Editing a nanobody against a VOC family protein

A histidine on a helix of the target, a VOC family protein from Bacteroidota, lies against the framework and CDR2 of the starting nanobody. Nearby, CDR3 meets the target's strands. All structures and binding changes here come from computational prediction, with nothing measured in the lab.

Target sequence: MAQINAYLTFAGKCREAMTFYRECLGGELEFIVIEDSPMAGHFPAELQKSILHSSLAKGNLILLATDMTGPDGMVKGNNVSLSVTCDSEAEMNDYFSALSAGGKVTYPLEDFFAGRMGSLVDKFGMYWSVYYDKKSGQ

Starting nanobody: QVQLQESGGGLVQAGGSLRLSCAASAAVSSLDGVGWYRQAPGKERAAAAAAFRFGYRYAADSVKGRFTISRDNAKNTVYLQMNSLKPEDTAVYYCAALKLDLKMNFYWGQGTQVTVSS

Folding the sequences together gives this model.
Amino acid sequence: MAQINAYLTFAGKCREAMTFYRECLGGELEFIVIEDSPMAGHFPAELQKSILHSSLAKGNLILLATDMTGPDGMVKGNNVSLSVTCDSEAEMNDYFSALSAGGKVTYPLEDFFAGRMGSLVDKFGMYWSVYYDKKSGQ
Amino acid sequence: QVQLQESGGGLVQAGGSLRLSCAASAAVSSLDGVGWYRQAPGKERAAAAAAFRFGYRYAADSVKGRFTISRDNAKNTVYLQMNSLKPEDTAVYYCAALKLDLKMNFYWGQGTQVTVSS
């Protein structure tokens, strides 16, 4: 069965960013550092402390990330955002507040006919939408 | 579980060429890294060449310009093209693969002998 996961590139900021996301969202955070991997011999000395792979998992909430880039480096765009559907209004409020710390709220949390939502850009430049469906909460 | 099987090793004269193949049991397009290690007699296994999903590529200084890694997604095969071979390239060559999702998985092939005679 195919599925889609977010796989984020931070080009040196992966540990900081994923630690921040664990603080915001909770879950189990893992890092694989290049020097600790079987692939360490394939990387130059300056990359040995970089994150080869990281995962944050909390139920169906899954983020994957790396510090690795190709020859064109990392180019940050605005054409993708991560959407989080929360299980409660309290969870939505906590996530929105935490993720927006150091970043920018682009649409404040507001009611609409099916629930509440808001949008933000976090301090690492990642775009988020945070949503709570009042129907599922009842 | 990914299984890797190398082939294409053998005896070759110095200055010659050889192409190693590594057949994978999973689609090579789904692997995050593929590469080749080698172990010369009396030495530790060492990285020779690798290619990673984000375009990062590696070649050891001793093989730069002579070894090229490639893949054929239709055949689920990774190749190591070895040109201008030297006696120092004599080793058992291992194909390796890396798959990253919630955890890291690293797979080795069984190895194929390359012997370069002077």

Numbering runs sequentially along each chain, without an antibody scheme, making that histidine H42. Every edit is in the binder, and each mutant is made from the running best, initially the starting nanobody.

1. Should we worry about D to P at position 101, in CDR3, where the aspartate's backbone hydrogen bonds to target H53? Yes, binding is predicted to worsen, and the edit is dropped. The mutant has no reliable placement on the target. Proline lacks an amide hydrogen and restricts the backbone, either of which could disrupt that bond.

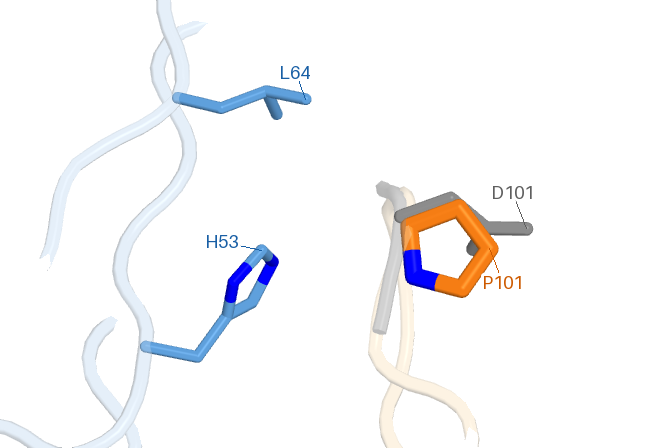
D to P at position 101 near target H53 and L64, with the old side chain gray, the new one orange and target residues blue. Here and below, any dashes link polar atoms that lie close in one sampled model; the text counts only contacts that most of the models share.

2. Does it hurt or help to combine F to S at position 52, L to F at position 100 and D to S at position 101? In CDR2, F52 rests on target M39, H42 and F43, while both CDR3 residues meet target H53. It hurts predicted binding badly, leaving the complex uncertain, and the running best stays. Losing the ring at 52 may matter, but the edits cannot be separated here.

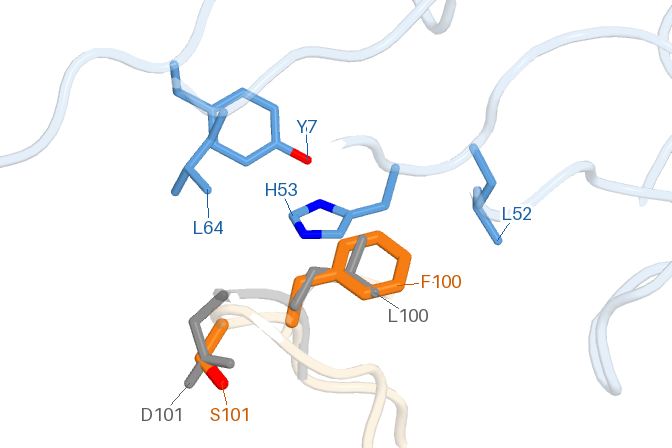
L to F at position 100 and D to S at position 101, with target Y7, L52, H53 and L64.

3. Would a mutant with L to Y at position 100, where leucine leans on target H53, outcompete the running best? Plausibly not; they are predicted to be evenly matched, so leucine stays. Tyrosine keeps the H53 contact and also reaches target Y7, suggesting that its ring can substitute for leucine's nonpolar surface.

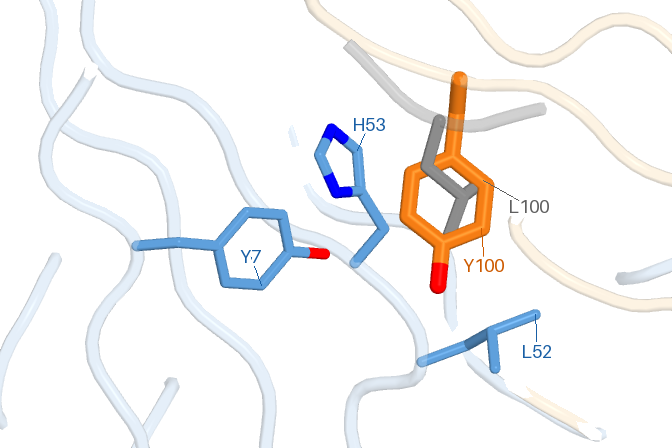
L to Y at position 100, with target Y7, L52 and H53.

4. Might F to S at position 54 wreck binding? This CDR2 ring touches target Y7, T66, M68 and T69, and its backbone hydrogen bonds to that of target G70. No, predicted binding seems unchanged, though the edit is not kept. Serine retains M68, T69 and the G70 bond, while binder F52 loses contact with target H42, and binder R53 its packing against target Y7. The ring appears dispensable here.

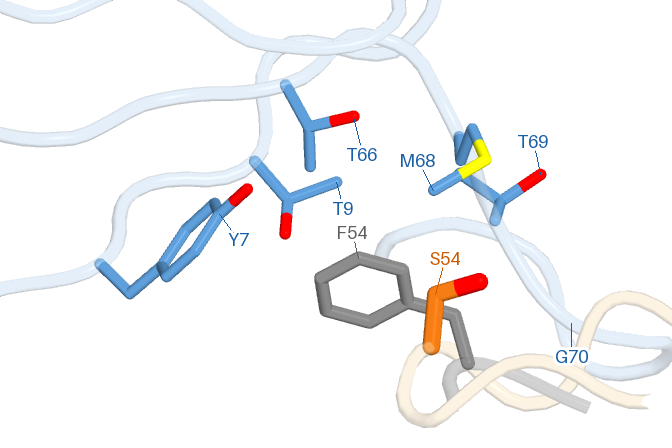
F to S at position 54, with target Y7, T66, M68, T69 and G70.

5. Do R to P at position 53, F to G at position 54 and L to S at position 100 together hurt or help? In CDR2, R53 touches and hydrogen bonds to target Y7, F54 covers the patch around target M68, and L100 in CDR3 meets target H53. They are predicted to hurt greatly and are discarded. No dependable arrangement emerges, perhaps because so much side-chain surface disappears at once.

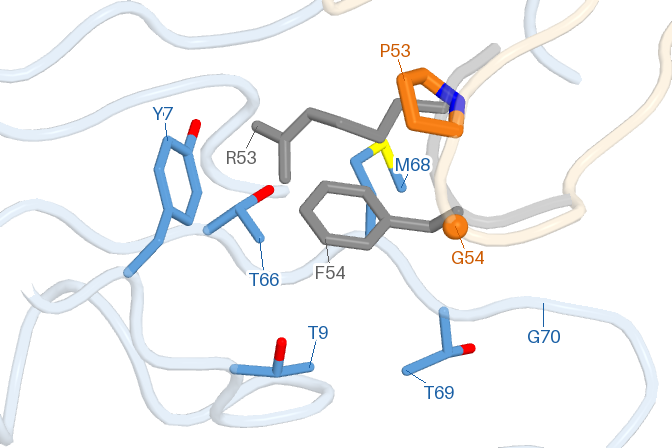
R to P at position 53 and F to G at position 54, with target Y7, T66, M68, T69 and G70.

6. Would D to N at position 101, whose backbone bonds to target H53, beat the running best? Probably not; the two look level in prediction, and aspartate stays. Asparagine keeps the bond, and binder L100 gains contact with target Y7. The negative charge seems unnecessary, as suits a contact made through the backbone.

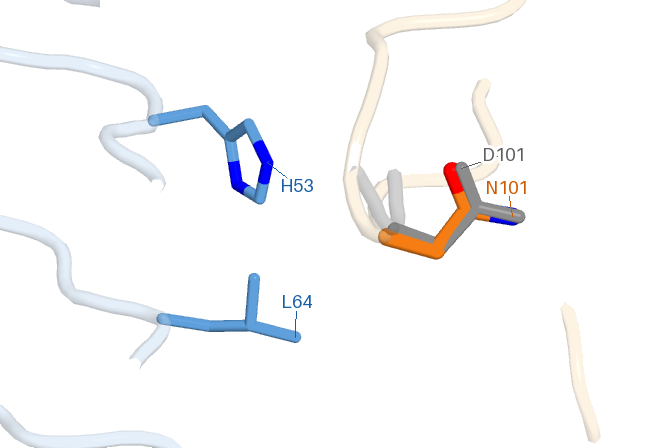
D to N at position 101, with target H53 and L64.

7. Is K to R at position 99 a cause for concern, at a CDR3 lysine with no consistent target contact? No, it seems to leave predicted binding alone, and lysine stays. Arginine finds no lasting partner either, so exchanging these positive side chains probably changes little at the interface.

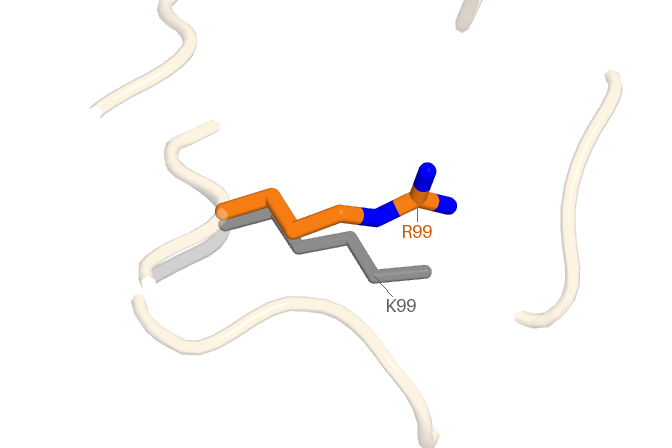
K to R at position 99, with no target residue close enough to draw.

8. Does F to Y at position 106 hurt or help, where the CDR3 ring lies against target P38 and M39? It is predicted to help, and this mutant becomes the running best. Tyrosine stays on P38, loses the M39 contact in this structure and shows no new hydrogen bond to the target. The contacts do not explain the gain.

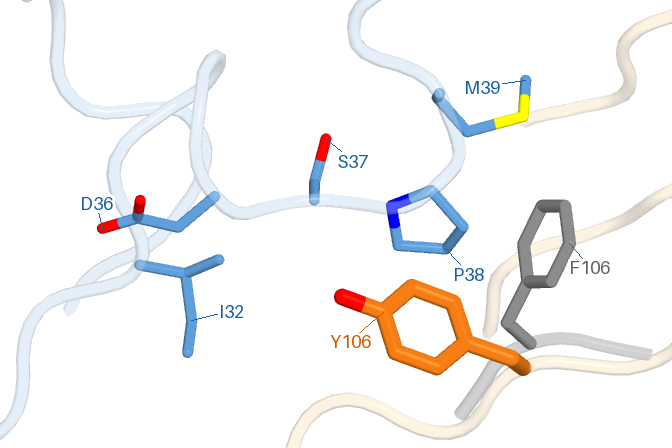
F to Y at position 106, with target I32, D36, S37, P38 and M39.

9. Would Y to N at position 56 outcompete the running best? This CDR2 tyrosine hydrogen bonds to the backbone of target H42 and touches target F43 and M68. Plausibly not; predicted binding is about equal, so tyrosine stays. Asparagine bonds instead to the backbone of target T69, while binder Y58 picks up target F43 and P44, which may offset the lost ring.

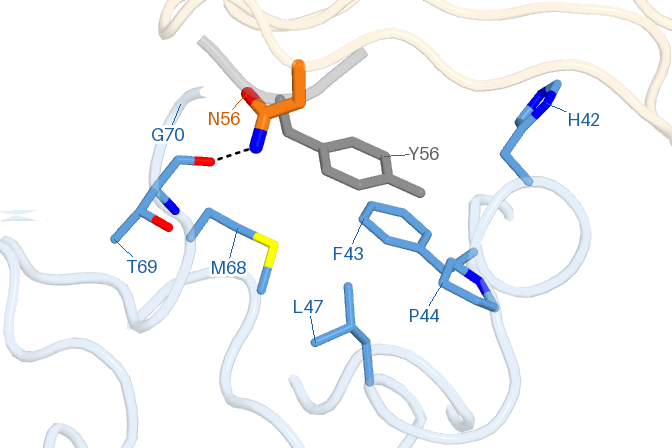
Y to N at position 56, with target H42, F43, P44, M68 and T69.

10. Should we fear G to L at position 35, a CDR1 glycine that only grazes target M39 and H42? No, it is expected to enhance binding, and it is carried forward. Leucine presses against both residues, plausibly filling spare room. Binder Y56 also gains target P44 and binder M104 gains target M39, although framework Y37 loses its hydrogen bond to target H42.

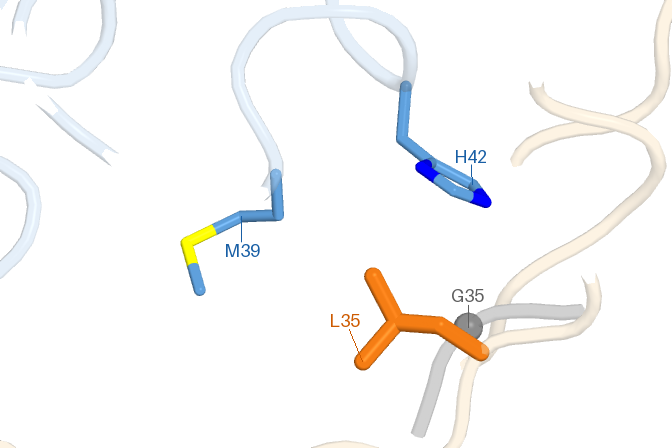
G to L at position 35, with target M39 and H42.

11. Is L to K at position 100, replacing the leucine against target H53, harmful or helpful? It is predicted to be very harmful, and leucine stays. The nanobody can no longer be placed with confidence. A likely reason is the cost of taking a charged group out of water into a spot that accepts leucine or tyrosine.

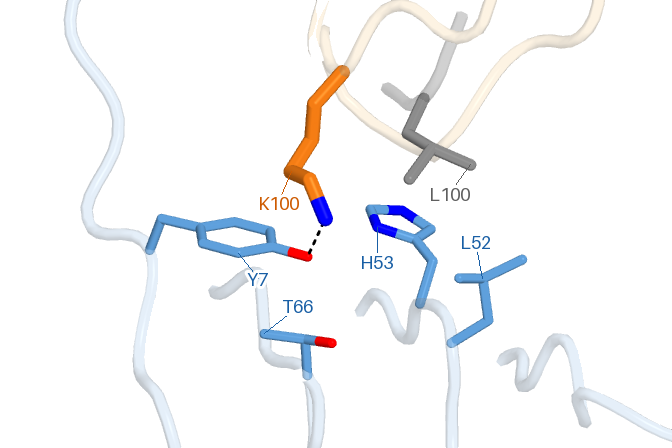
L to K at position 100, with target Y7, L52, H53 and T66.

12. Would D to W at position 101, where aspartate offers just its backbone bond to target H53, outcompete the running best? Yes, it is predicted to, and it takes over. Tryptophan preserves the bond and spreads across target N5, I62 and L64, while binder L102 gains target A57. The large ring probably covers a mostly nonpolar patch that aspartate and asparagine leave unused.

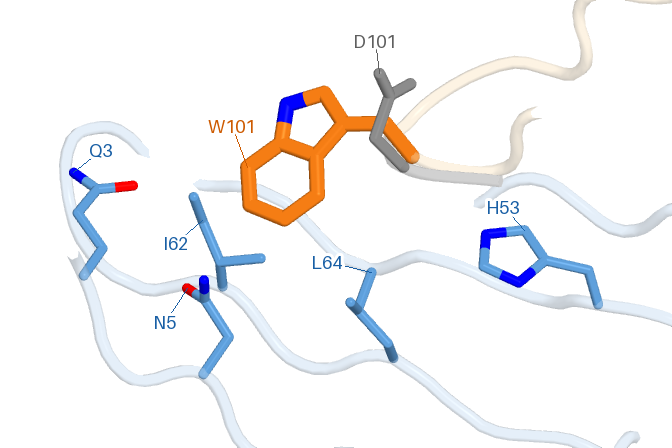
D to W at position 101, with target Q3, N5, H53, I62 and L64.

13. Could F to L at position 54, L to I at position 98 and L to Q at position 102 spoil binding? Binder F54 now touches target L52 and M68 and bonds to G70. In CDR3, L98 touches target M39, and L102 touches target A57 while its backbone bonds to target S55. Yes, predicted binding falls sharply, and none is kept. The modelled position is unreliable, so the cause is unclear, though polar glutamine or isoleucine's different branching could disturb packing.

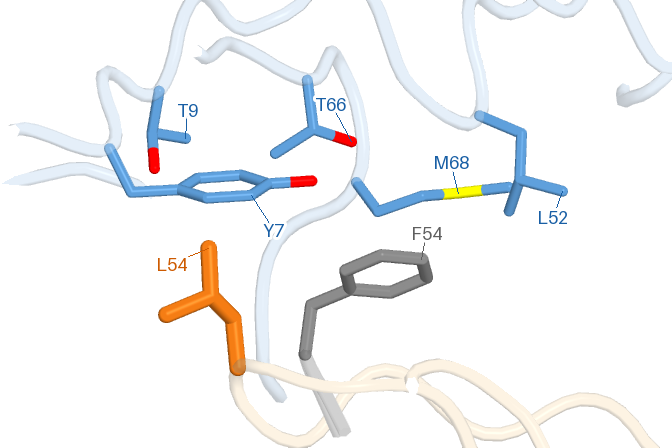
F to L at position 54, with target Y7, T9, L52, T66 and M68.

14. Does L to Q at position 100, at the contact with target H53, hurt or help? It hurts severely in prediction, and the running best stands. No trustworthy bound structure results. Glutamine is neutral, so charge alone cannot account for this position's preferences: it seems to need the nonpolar surface of a leucine or a ring.

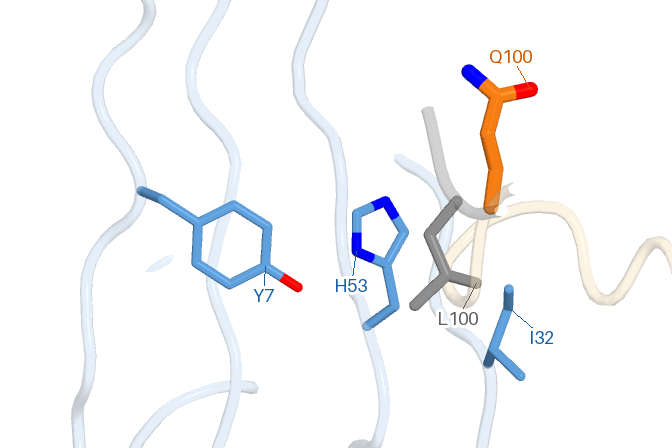
L to Q at position 100, laid onto the earlier design's pose, with target Y7, I32 and H53.

15. Would a mutant with L to S at position 35, R to P at position 53 and Y to N at position 58 beat the running best? Binder L35 touches target M39 and H42, R53 touches target Y7, and Y58 in CDR2 touches target H42. Yes, plausibly; predicted binding improves and all three edits are kept. Serine still touches H42, proline makes no steady contact, and asparagine hydrogen bonds to the H42 backbone. Binder Y37 regains its bond to H42 and F52 its packing there, while backbone bonds from binder W36 and A49 to H42, and F54 to target G70, disappear. The fit around the histidine may be better, but no single edit can be credited.

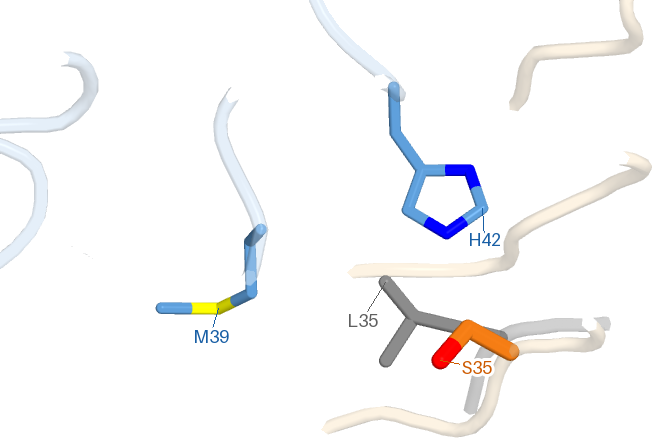
L to S at position 35, with target M39 and H42.

16. Should we worry about L to F at position 31, W to G at position 101 and Y to F at position 106? In CDR1, L31 has no regular target partner, whereas W101 covers target N5, I62 and L64, and Y106 meets target P38 and M39. Yes, binding is predicted to weaken, and the edits are dropped. F31 stays unengaged, G101 keeps only the backbone bond to target H53, and F106 adds target L52. Binder L98, L100 and L102 lose their earlier packing, despite some new contacts. Undoing two earlier gains probably contributes, in unknown shares.

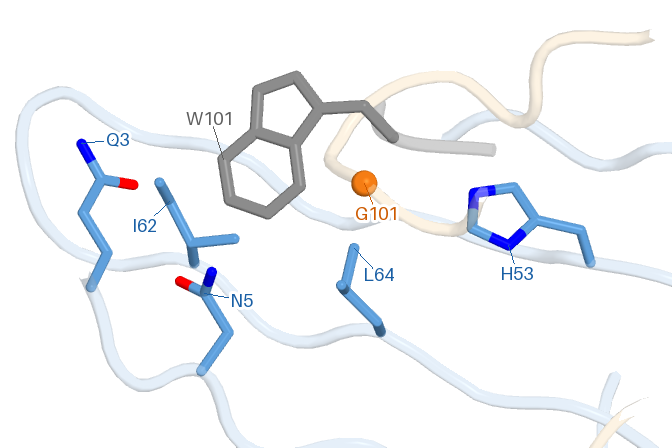
W to G at position 101, with target Q3, N5, H53, I62 and L64.

17. Would F to N at position 52, replacing the ring against target M39, H42 and F43, outcompete the running best? No, it is predicted to lose by a wide margin, so phenylalanine stays. Asparagine only brushes M39 and F43, and binder Y56 loses its bond to the H42 backbone. New packing by binder F54, Y56 and N58 apparently cannot replace a large nonpolar ring on this patch.

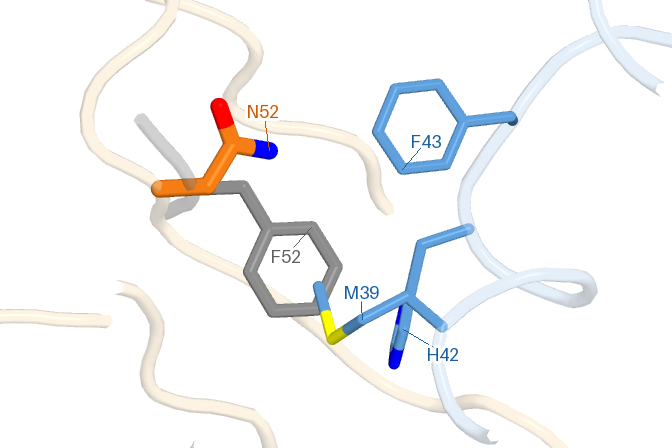
F to N at position 52, with target M39, H42 and F43.

The best design overall is mutant 15, predicted to bind far better than the start. It carries G to S at position 35, R to P at position 53, Y to N at position 58, D to W at position 101 and F to Y at position 106.

Final nanobody: QVQLQESGGGLVQAGGSLRLSCAASAAVSSLDGVSWYRQAPGKERAAAAAAFPFGYRNAADSVKGRFTISRDNAKNTVYLQMNSLKPEDTAVYYCAALKLWLKMNYYWGQGTQVTVSS

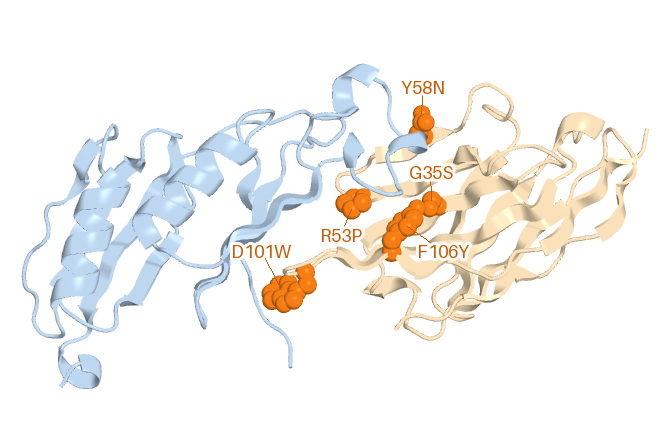
The whole final complex, with the target pale blue, the binder pale orange and side chains that differ from the start as orange spheres.

What does this target want from a binder? Around target M39, H42 and F43, the predictions favor phenylalanine at binder position 52, with Y37, Y56 and N58 hydrogen bonding to the histidine or its backbone. At position 35, leucine is favored over glycine, while serine is supported only alongside P53 and N58. Beside target P38, tyrosine is preferred to phenylalanine at position 106.

Along the target's strands, the predictions favor tryptophan at binder position 101 over target I62 and L64, and leucine or tyrosine at 100 against target H53, with the CDR3 backbone bonded to target H53 and S55. Binder K103 also forms a salt bridge with target E30, though no edit tests it. Positions 54, 56 and 99 each tolerate the lone substitution tried. The changes to avoid, as predicted, are proline at 101, lysine or glutamine at 100, and a small polar side chain at 52.